# Designing a nanobody against a TetR-type protein

The target is an HTH tetR-type domain-containing protein from Actinomycetes.

Target sequence: MTKLVDRPSERGDRRRADLVDAGLALLAESGWPAVTSRLVATRAGANVGLVHYHFGGMPRLRVEIARRATDLLIRPVVDELVGCPDTGAAVDLIRAAAGRPGDDRAARLTVEITAAAIREPEVGQVLREAFADARRRVADWLGDLRPHWTPARRAATATLLTAALDGLLLHRMLDPDLATDGAVATLAALLTAADD

Starting nanobody, numbered sequentially along the chain: QVQLVESGGGLVQAGGSLRLSCAASGFTIDYDTVRWYRQAPGKEREWVAAILPIWNLAYYADSVKGRFTISRDNAKNTVYLQMNSLKPEDTAVYYCNVVRVLPYGGTEEYWGQGTQVTVSA

The two are predicted to dock like this:
């Protein structure tokens, strides 16, 4: 079998991805102040000129780091949730998510991305679009579980579920002893009570 | 070439333990969703456990909750399934499924060839 030869655009994409993932690691470890062209290049095993070459400089690279972080924080969780065949599986996922300690790598990324999103319009756009997509996918999944719900009911419930989970995460980050089992049970009841 | 290799299966008495491994080659398993599935003879493949990237959020099917633990070791490029308090109904071929979350969007999905777990009464 003939060995696959990398095209120039594929090598360029791989280089950009390496720089973005190096920046993500620095962001998760130390926050935005550590995300500099020199530190990113060093972490990626690249010279600093590659940041300018591939991104035109740090402003564009920061947006791409934020996009990558946002995708990793949101899409896998939504993928698992909307793949649940019933409310029991979904409640198990929600309970696991709500019960997480508040000071891990994911929590730091969430805070750093949110702060950047408020201050930088391009990062704000990235996060807003990711949340809108998540809500849409959850609403569609609710339609599969609850075919008699109106589109408005599905959308409102998706908004409430996603917002409540974000809020529980924030509270757990600040108050690791906060009990969440009762809150999750209350949230899960929304998935069943609507049939009355 | 991208490959997933499960190992650690075998024959064990009920109440015993096994640790399954899913080792990735051809890519690093840092930002991947990893799932374990199992299939008993004559039955459909069923989901067992999952671990998500970044969060390392782990969750489980009801039938294994409290007995099985999924974990990730990025240094070894490997995900584990620790299986405790094994029952005869846990007898199955266990499959590793990896979903890579690619930079700039998109995913790639891979399956291993499976490892047999047999739990005798």
């Amino acid at each position: 079998m003939t060995k696959l030869v990398d095209r120039p655009s594929e090598r360029g994409d791989r280089r950009r991805a390496d720089l973005v993932d190096a920046g993500l690691a620095l962001l998760a470890e130390s926050g935005w102040p550590a995300v500099t062209s020199r530190l990113v290049a060093t972490r990626a095993g690249a010279n600093v000129g590659l940041v300018h070459y591939h991104f035109g400089g740090m402003p564009r690279l920061r947006v791409e780091i934020a996009r990558r972080a946002t995708d990793l924080l949101i899409r896998p969780v939504v993928d698992e949730l909307v793949g649940c065949p019933d409310t029991g599986a979904a409640v198990d996922l929600i309970r696991a998510a709500a019960g997480r300690p508040g000071d891990d790598r994911a929590a730091r990324l969430t805070v750093e991305i949110t702060a950047a999103a408020i201050r930088e319009p391009e990062v704000g756009q990235v996060l807003r679009e990711a949340f809108a997509d998540a809500r849409r996918r959850v609403a569609d999944w609710l339609g599969d579980l609850r075919p008699h719900w109106t589109p408005a009911r599905r959308a409102a419930t998706a908004t409430l579920l996603t917002a409540a989970l974000d809020g529980l995460l924030l509270h757990r980050m600040l108050d690791p002893d906060l009990a969440t089992d009762g809150a999750v049970a209350t949230l899960a009841a929304l998935l069943t009570a609507a049939d009355d | 070439q991208v490959q997933l290799v499960e190992s650690g299966g075998g024959l064990v008495q009920a109440g015993g333990s096994l640790r399954l491994s899913c080792a990735a080659s051809g890519f690093t398993i840092d930002y991947d969703t990893v799932r374990w599935y199992r299939q008993a003879p004559g039955k459909e493949r069923e989901w067992v456990a999952a671990i998500l990237p970044i969060w390392n959020l782990a969750y489980y099917a009801d039938s294994v909750k409290g007995r099985f633990t999924i974990s990730r070791d990025n240094a070894k490029n490997t995900v584990y399934l620790q299986m405790n308090s094994l029952k005869p109904e846990d007898t199955a071929v266990y499959y590793c499924n990896v979903v890579r979350v690619l930079p700039y969007g998109g995913t790639e999905e891979y399956w291993g060839q499976g490892t047999q777990v047999t739990v005798s009464a």

All structures and binding changes here are computed predictions, not measurements.

## The CDR2 face

Problem: The binder's Ala50 makes no steady contact, while its Trp55 lies against target Leu73, Arg100, Ala106 and Leu169, hydrogen-bonding to the Leu73 backbone. Do proline in place of Ala50 and lysine in place of Trp55 tend to improve or spoil binding?

Solution: They are predicted to spoil it badly, so the starting nanobody remains the best design so far. No reliable pose emerges; a buried charge or a proline-distorted strand could be responsible.

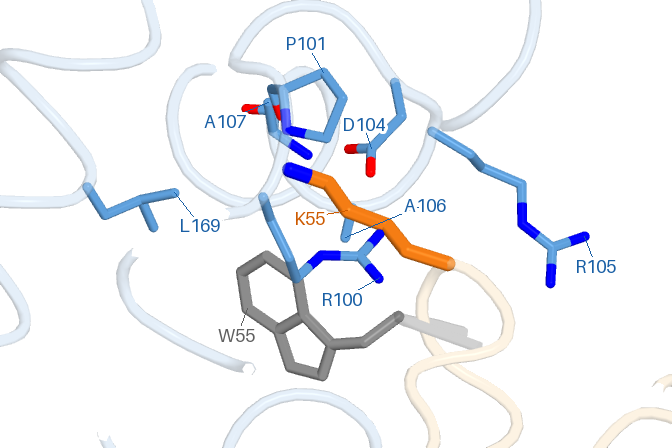
Lysine (orange) in place of Trp55 (gray), overlaid on the earlier pose, with target residues including Arg100, Ala106 and Leu169 in blue. Dashes in these pictures mark polar contacts in a single prediction; the description keeps to bonds found in a majority of the models.

Problem: Leu52 touches target Pro76, Val77 and Glu80, and Leu57 touches target Leu93, Ala96, Ala97 and Arg100. With threonine in place of Leu52 and lysine in place of Leu57, should we expect improvement?

Solution: No, expect a decline. The mutant cannot be placed with confidence, perhaps because polar side chains suit this largely hydrophobic patch poorly.

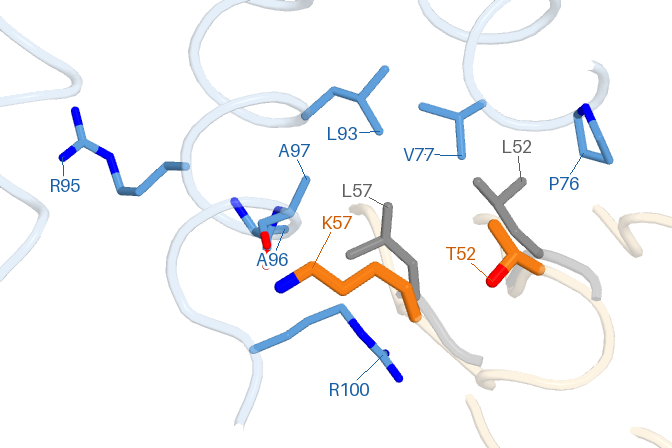
Threonine 52 and lysine 57, overlaid on the earlier pose, with target Pro76, Val77 and Leu93.

Problem: Thr33 grazes target Pro76 and Glu80, Trp55 bonds to target Leu73, and Tyr104 meets target Arg16 and Glu64. Does binding get worse or better with methionine in place of Thr33, phenylalanine in place of Trp55 and histidine in place of Tyr104?

Solution: Much worse, the prediction says, and the pose is uncertain. Phenylalanine lacks tryptophan's size and hydrogen-bond donor, which may matter, though the other edits could contribute.

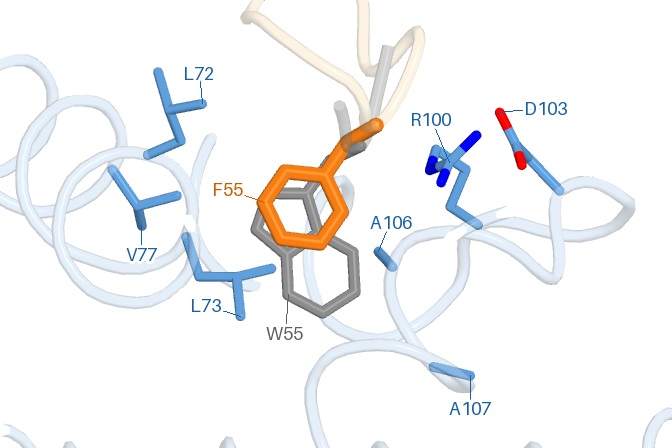
Phenylalanine in place of Trp55, with target Leu73, Arg100 and Ala106.

Problem: The binder's Leu52 and Leu57 cover the patch around target Val77 and Ala96. Is binding gained or reduced with isoleucine in place of each?

Solution: Gained, as modelled, and both edits carry forward. Ile52 keeps the same partners, while Ile57 loses target Leu93. Beta-branched side chains may fit better, but the contacts do not explain the gain.

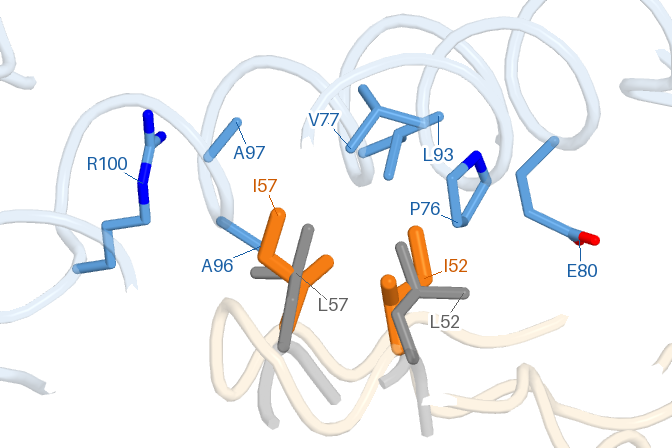
Isoleucines in place of Leu52 and Leu57, with target Pro76, Val77 and Ala96.

## Across the CDR loops

Problem: Ile52 sits on target Pro76, Val77 and Glu80, Tyr59 hydrogen-bonds to that glutamate, and Val101 touches target Asp71 and Leu72. Do asparagine in place of Ile52, arginine in place of Tyr59 and tryptophan in place of Val101 strengthen the binder's hold?

Solution: No, predicted binding gets far weaker. Trp101 reaches target Arg75, but the pose shifts, Asn52 and Arg59 make little contact, and binder Arg35 loses its salt bridge to target Glu80. Loosening this patch is a plausible cause.

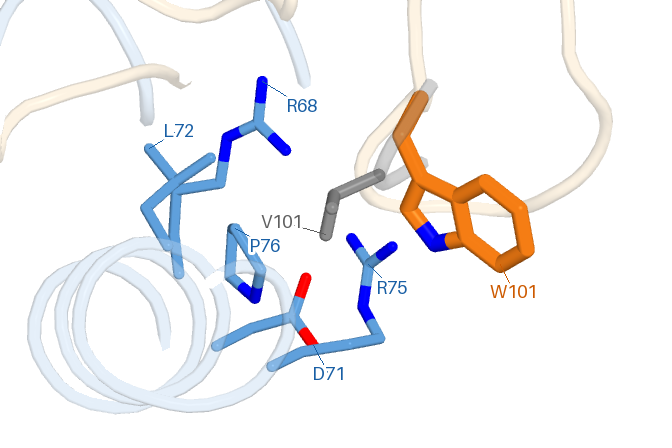
Tryptophan in place of Val101, with target Arg68, Leu72 and Arg75.

Problem: Arg35 pairs with target Glu80, Trp55 and Val101 rest on target Leu73 and Leu72 respectively, and Gly105 skims target Asp71 and Arg75. How is recognition affected by tyrosine in place of Arg35, glycine in place of Trp55, lysine in place of Val101 and aspartate in place of Gly105?

Solution: Predicted recognition suffers severely, with no dependable pose. Removing a salt bridge and the large indole ring together probably costs too much.

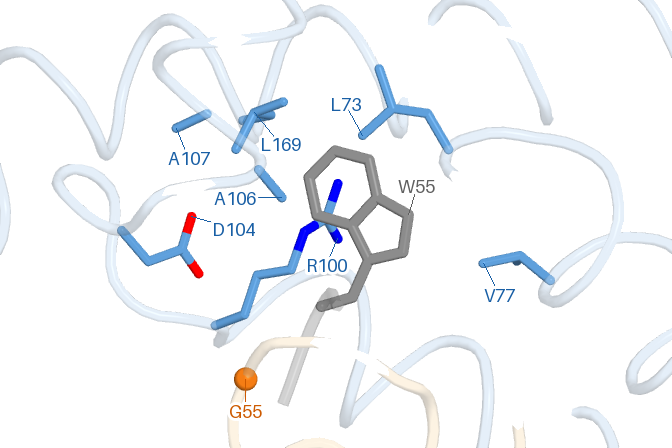
Glycine in place of Trp55, overlaid on the earlier pose, with target Leu73, Arg100 and Leu169.

Problem: Ile54 touches target Leu72 and Leu73, and the Leu102 backbone hydrogen-bonds to target Arg68. Do phenylalanine in place of Ile54 and tryptophan in place of Leu102 improve or spoil binding?

Solution: They seem to do neither in the prediction, and are dropped. In a shifted pose, Phe54 reaches target Arg105, Ala106 and Leu109, and Trp102 meets target Arg14 and Ala17. Losing the Arg68 bond may offset these additions.

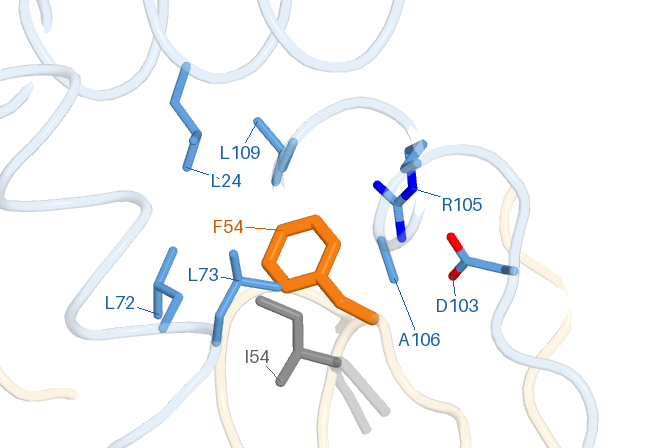
Phenylalanine in place of Ile54, with target Leu72, Arg105 and Leu109.

Problem: Val101 touches target Asp71 and Leu72, and its backbone bonds to target Arg68. If we introduce isoleucine in place of Val101, should the binder improve?

Solution: Yes, improvement is expected, and this becomes the best design so far. Ile101 keeps the bond and lies against target Leu72, Arg75 and Pro76. Its extra carbon likely fills space along this helix.

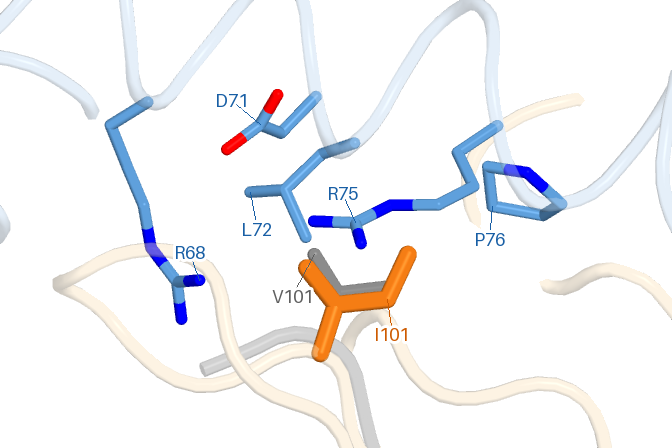
Isoleucine in place of Val101, with target Leu72, Arg75 and Pro76.

Problem: Trp55 and Leu102 bond to target Leu73 and Arg68 respectively, Ile57 covers target Ala96 and Ala97, and Thr107 brushes target Arg75. Is binding worse or better with isoleucine in place of Trp55, leucine in place of Ile57, tryptophan in place of Leu102 and tyrosine in place of Thr107?

Solution: Far worse, as computed. The binder shifts, and Trp102 trades its bond for contact with target Pro8. Ile55 neither bonds to target Leu73 nor reaches target Leu169, which plausibly explains part of the loss.

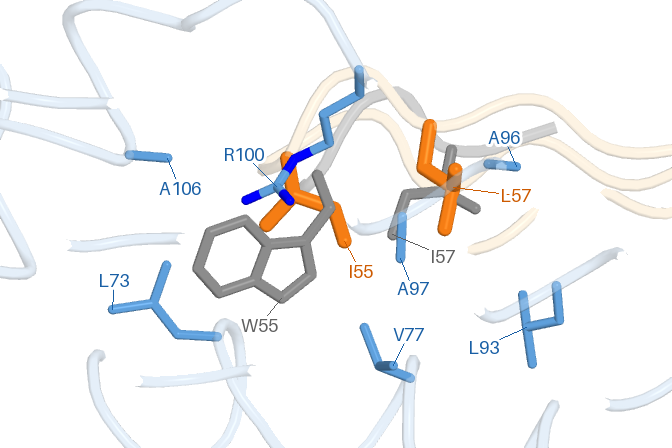
Isoleucine 55 and leucine 57, with target Leu73, Ala96 and Arg100.

Problem: The Leu102 backbone bonds to target Arg68, and Pro103 touches target Ala17 and Arg68. Is binding gained or reduced with tyrosine in place of Leu102 and aspartate in place of Pro103?

Solution: Reduced, in the model. Tyr102 loses the bond and Asp103 retains only target Ala17, so a looser grip on the arginine may be responsible.

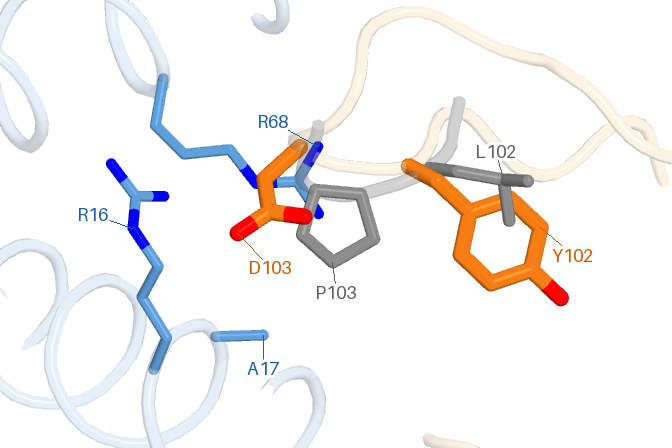
Tyrosine 102 and aspartate 103, with target Ala17 and Arg68.

## The edges of the interface

Problem: The binder's Asn56 has no stable partner. Does lysine in place of Asn56 strengthen the hold?

Solution: No, predicted binding stays roughly where it was, and the edit is dropped. Lys56 only grazes target Asp104, probably too loosely for the opposite charges to help.

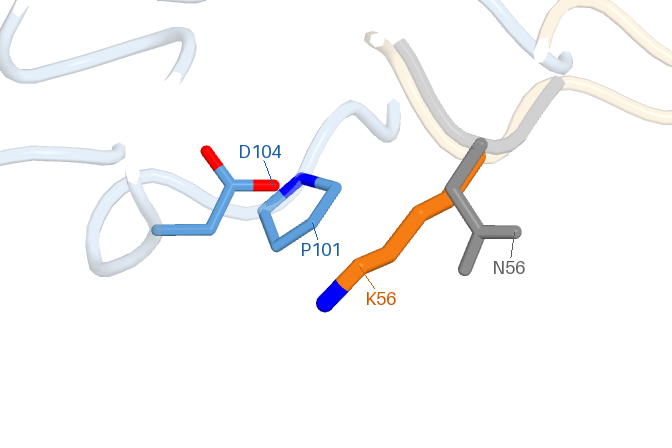
Lysine in place of Asn56, with target Pro101 and Asp104.

Problem: Neither Asp30 nor Pro53 of the binder now makes steady contact, while Pro103 touches target Ala17 and Arg68. What happens to recognition with glutamate in place of Asp30, glycine in place of Pro53 and alanine in place of Pro103?

Solution: Predicted recognition improves, and all three edits carry forward. Glu30 forms a salt bridge with target Arg105, Gly53 skims target Pro76, and Ala103 keeps proline's partners. Glutamate's longer reach or freer loops could explain the gain.

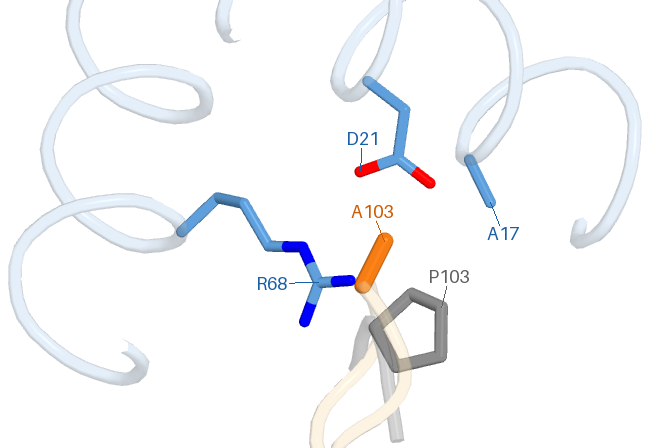
Alanine in place of Pro103, with target Ala17, Asp21 and Arg68.

Problem: Tyr31 rests on target Leu24 and Leu72. Does histidine in place of Tyr31 tend to improve or spoil binding?

Solution: Neither is predicted, so tyrosine stays. His31 keeps both leucine contacts and adds a hydrogen bond to target Arg105, which may merely compensate for a smaller, more polar ring.

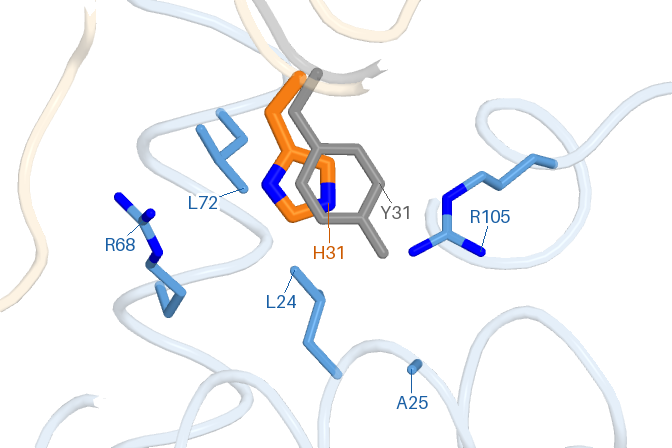
Histidine in place of Tyr31, with target Leu24, Leu72 and Arg105.

Problem: The binder's Glu108 makes no lasting contact. Should we expect improvement from tyrosine in place of Glu108?

Solution: No, expect no meaningful change, and glutamate stays. Tyr108 also finds no partner, suggesting that this position lies outside the binding surface.

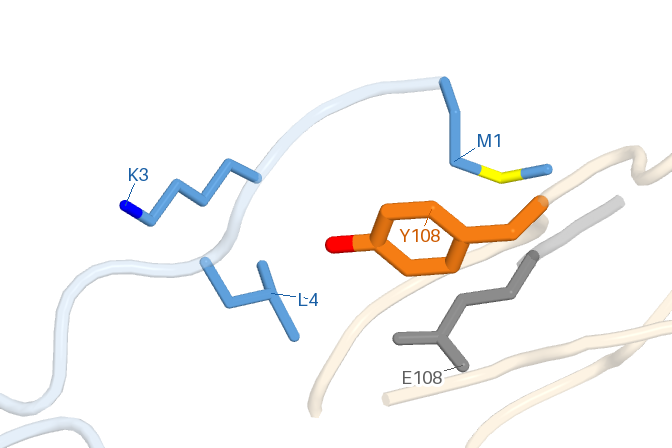
Tyrosine in place of Glu108, with target Met1, Lys3 and Leu4.

## The CDR3 tip and the CDR2 flanks

Problem: Ile52 touches target Pro76, Val77 and Glu80; Tyr59 meets target Glu80 and Leu93; Ala103 touches target Ala17 and Arg68; and Tyr104 now only brushes target Asp13 and Ala17. Is binding worse or better with valine in place of both Ile52 and Tyr59, tyrosine in place of Ala103 and histidine in place of Tyr104?

Solution: Better, by prediction, making this the best design so far. Val52 keeps its partners, Val59 retains only target Leu93, and His104 makes little contact. Tyr103 spreads over target Arg16, Ala17 and Val20, a plausible benefit that no mutant isolates.

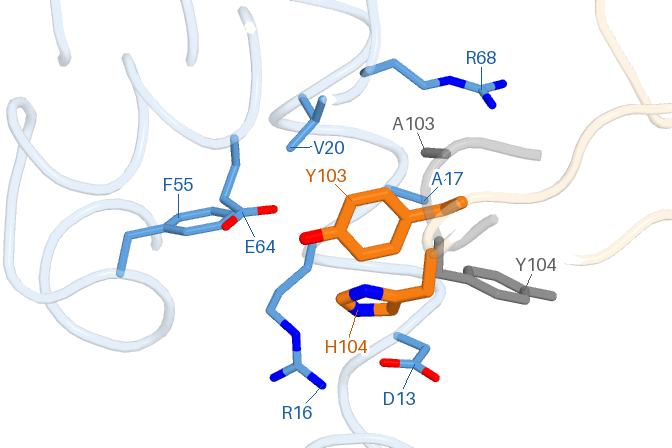
Tyrosine 103 and histidine 104, with target Arg16, Ala17 and Val20.

Problem: Leu102 bonds through its backbone to target Arg68. Is binding gained or reduced with arginine in place of Leu102?

Solution: Neither; predicted binding is about the same, and leucine stays. Arg102 makes the same backbone bond, so its side chain probably contributes little.

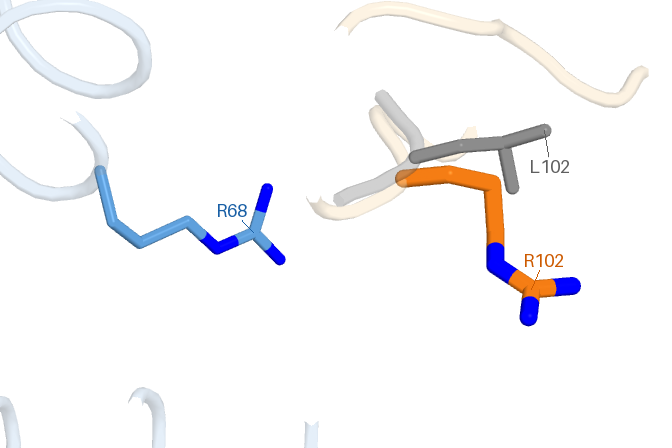
Arginine in place of Leu102, with target Arg68.

Problem: Val52 covers target Pro76, Val77 and Glu80, and Val59 touches target Leu93. Do leucine in place of Val52 and serine in place of Val59 strengthen the hold?

Solution: No, modelled binding gets weaker. Leu52 retains only target Glu80, and Ser59 loses target Leu93, suggesting poorer hydrophobic packing.

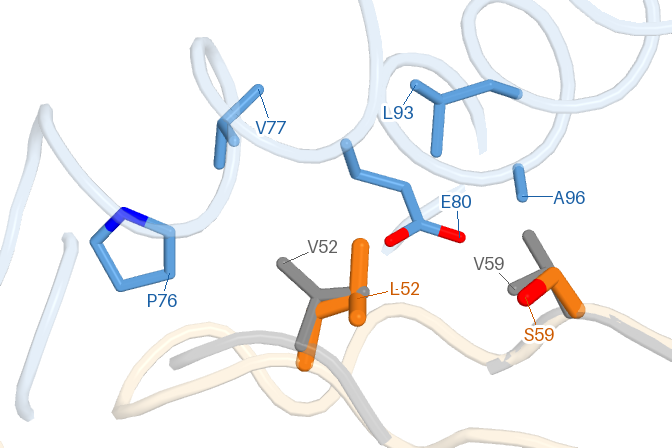
Leucine 52 and serine 59, with target Val77, Glu80 and Leu93.

Problem: Thr33 grazes target Pro76 and Glu80, Ile57 covers target Ala96 and Ala97, Tyr103 lies over target Arg16, Ala17 and Val20, and the Gly105 backbone bonds to target Arg75. How does recognition respond to serine in place of Thr33, leucine in place of Ile57, aspartate in place of Tyr103 and leucine in place of Gly105?

Solution: Predicted recognition suffers. Ser33 stays marginal, Leu105 keeps the bond and Leu57 gains partners, but Asp103 merely brushes target Arg68. The lost aromatic packing may outweigh the added contacts.

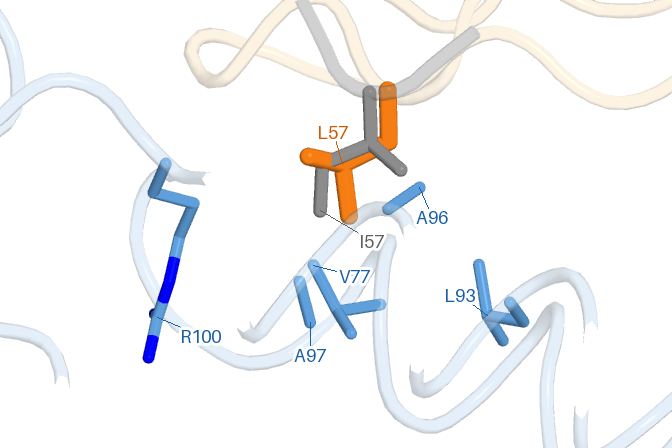
Leucine in place of Ile57, with target Val77, Leu93 and Arg100.

## The whole interface

The best design overall is the mutant that introduces Val52, Val59, Tyr103 and His104, while inheriting Glu30, Gly53, Ile57 and Ile101. Its interface is confidently modelled, and its predicted binding is far better than the starting nanobody's.

Final sequence: QVQLVESGGGLVQAGGSLRLSCAASGFTIEYDTVRWYRQAPGKEREWVAAIVGIWNIAVYADSVKGRFTISRDNAKNTVYLQMNSLKPEDTAVYYCNVVRILYHGGTEEYWGQGTQVTVSA

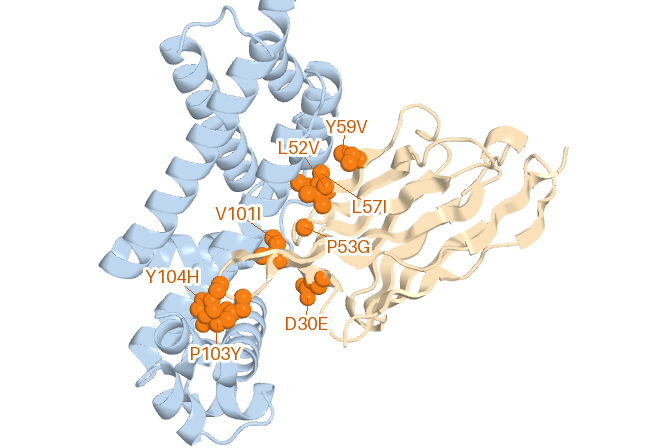
The final complex, with the target pale blue, the binder pale orange and side chains that differ from the start as orange spheres.

The predictions favor a hydrophobic CDR2 built around Trp55, whose ring lies among target Leu73, Val77, Arg100, Ala106 and Leu169 and donates a hydrogen bond to the target backbone. They also favor beta-branched hydrophobic residues: valine or isoleucine at binder position 52 over target Pro76 and Val77, isoleucine at 57 over target Ala96 and Ala97, and isoleucine at 101 against target Leu72, Arg75 and Pro76. Only the last of these gains is shown by a single edit.

Around that core, the favored binder has a ring at 31 against target Leu24 and Leu72, nonpolar contact from 59 to target Leu93, and tyrosine at 103 over target Ala17 and Val20. Its Glu30, Arg35 and Lys65 form salt bridges with target Arg105, Glu80 and Asp92 respectively, and its CDR3 backbone bonds to target Arg68 and Arg75.

The predictions argue against replacing the binder's Trp55, putting polar residues at 52 or 57, and using tryptophan or lysine at 101 or aspartate at 103, although each of these warnings comes from mutants with several edits.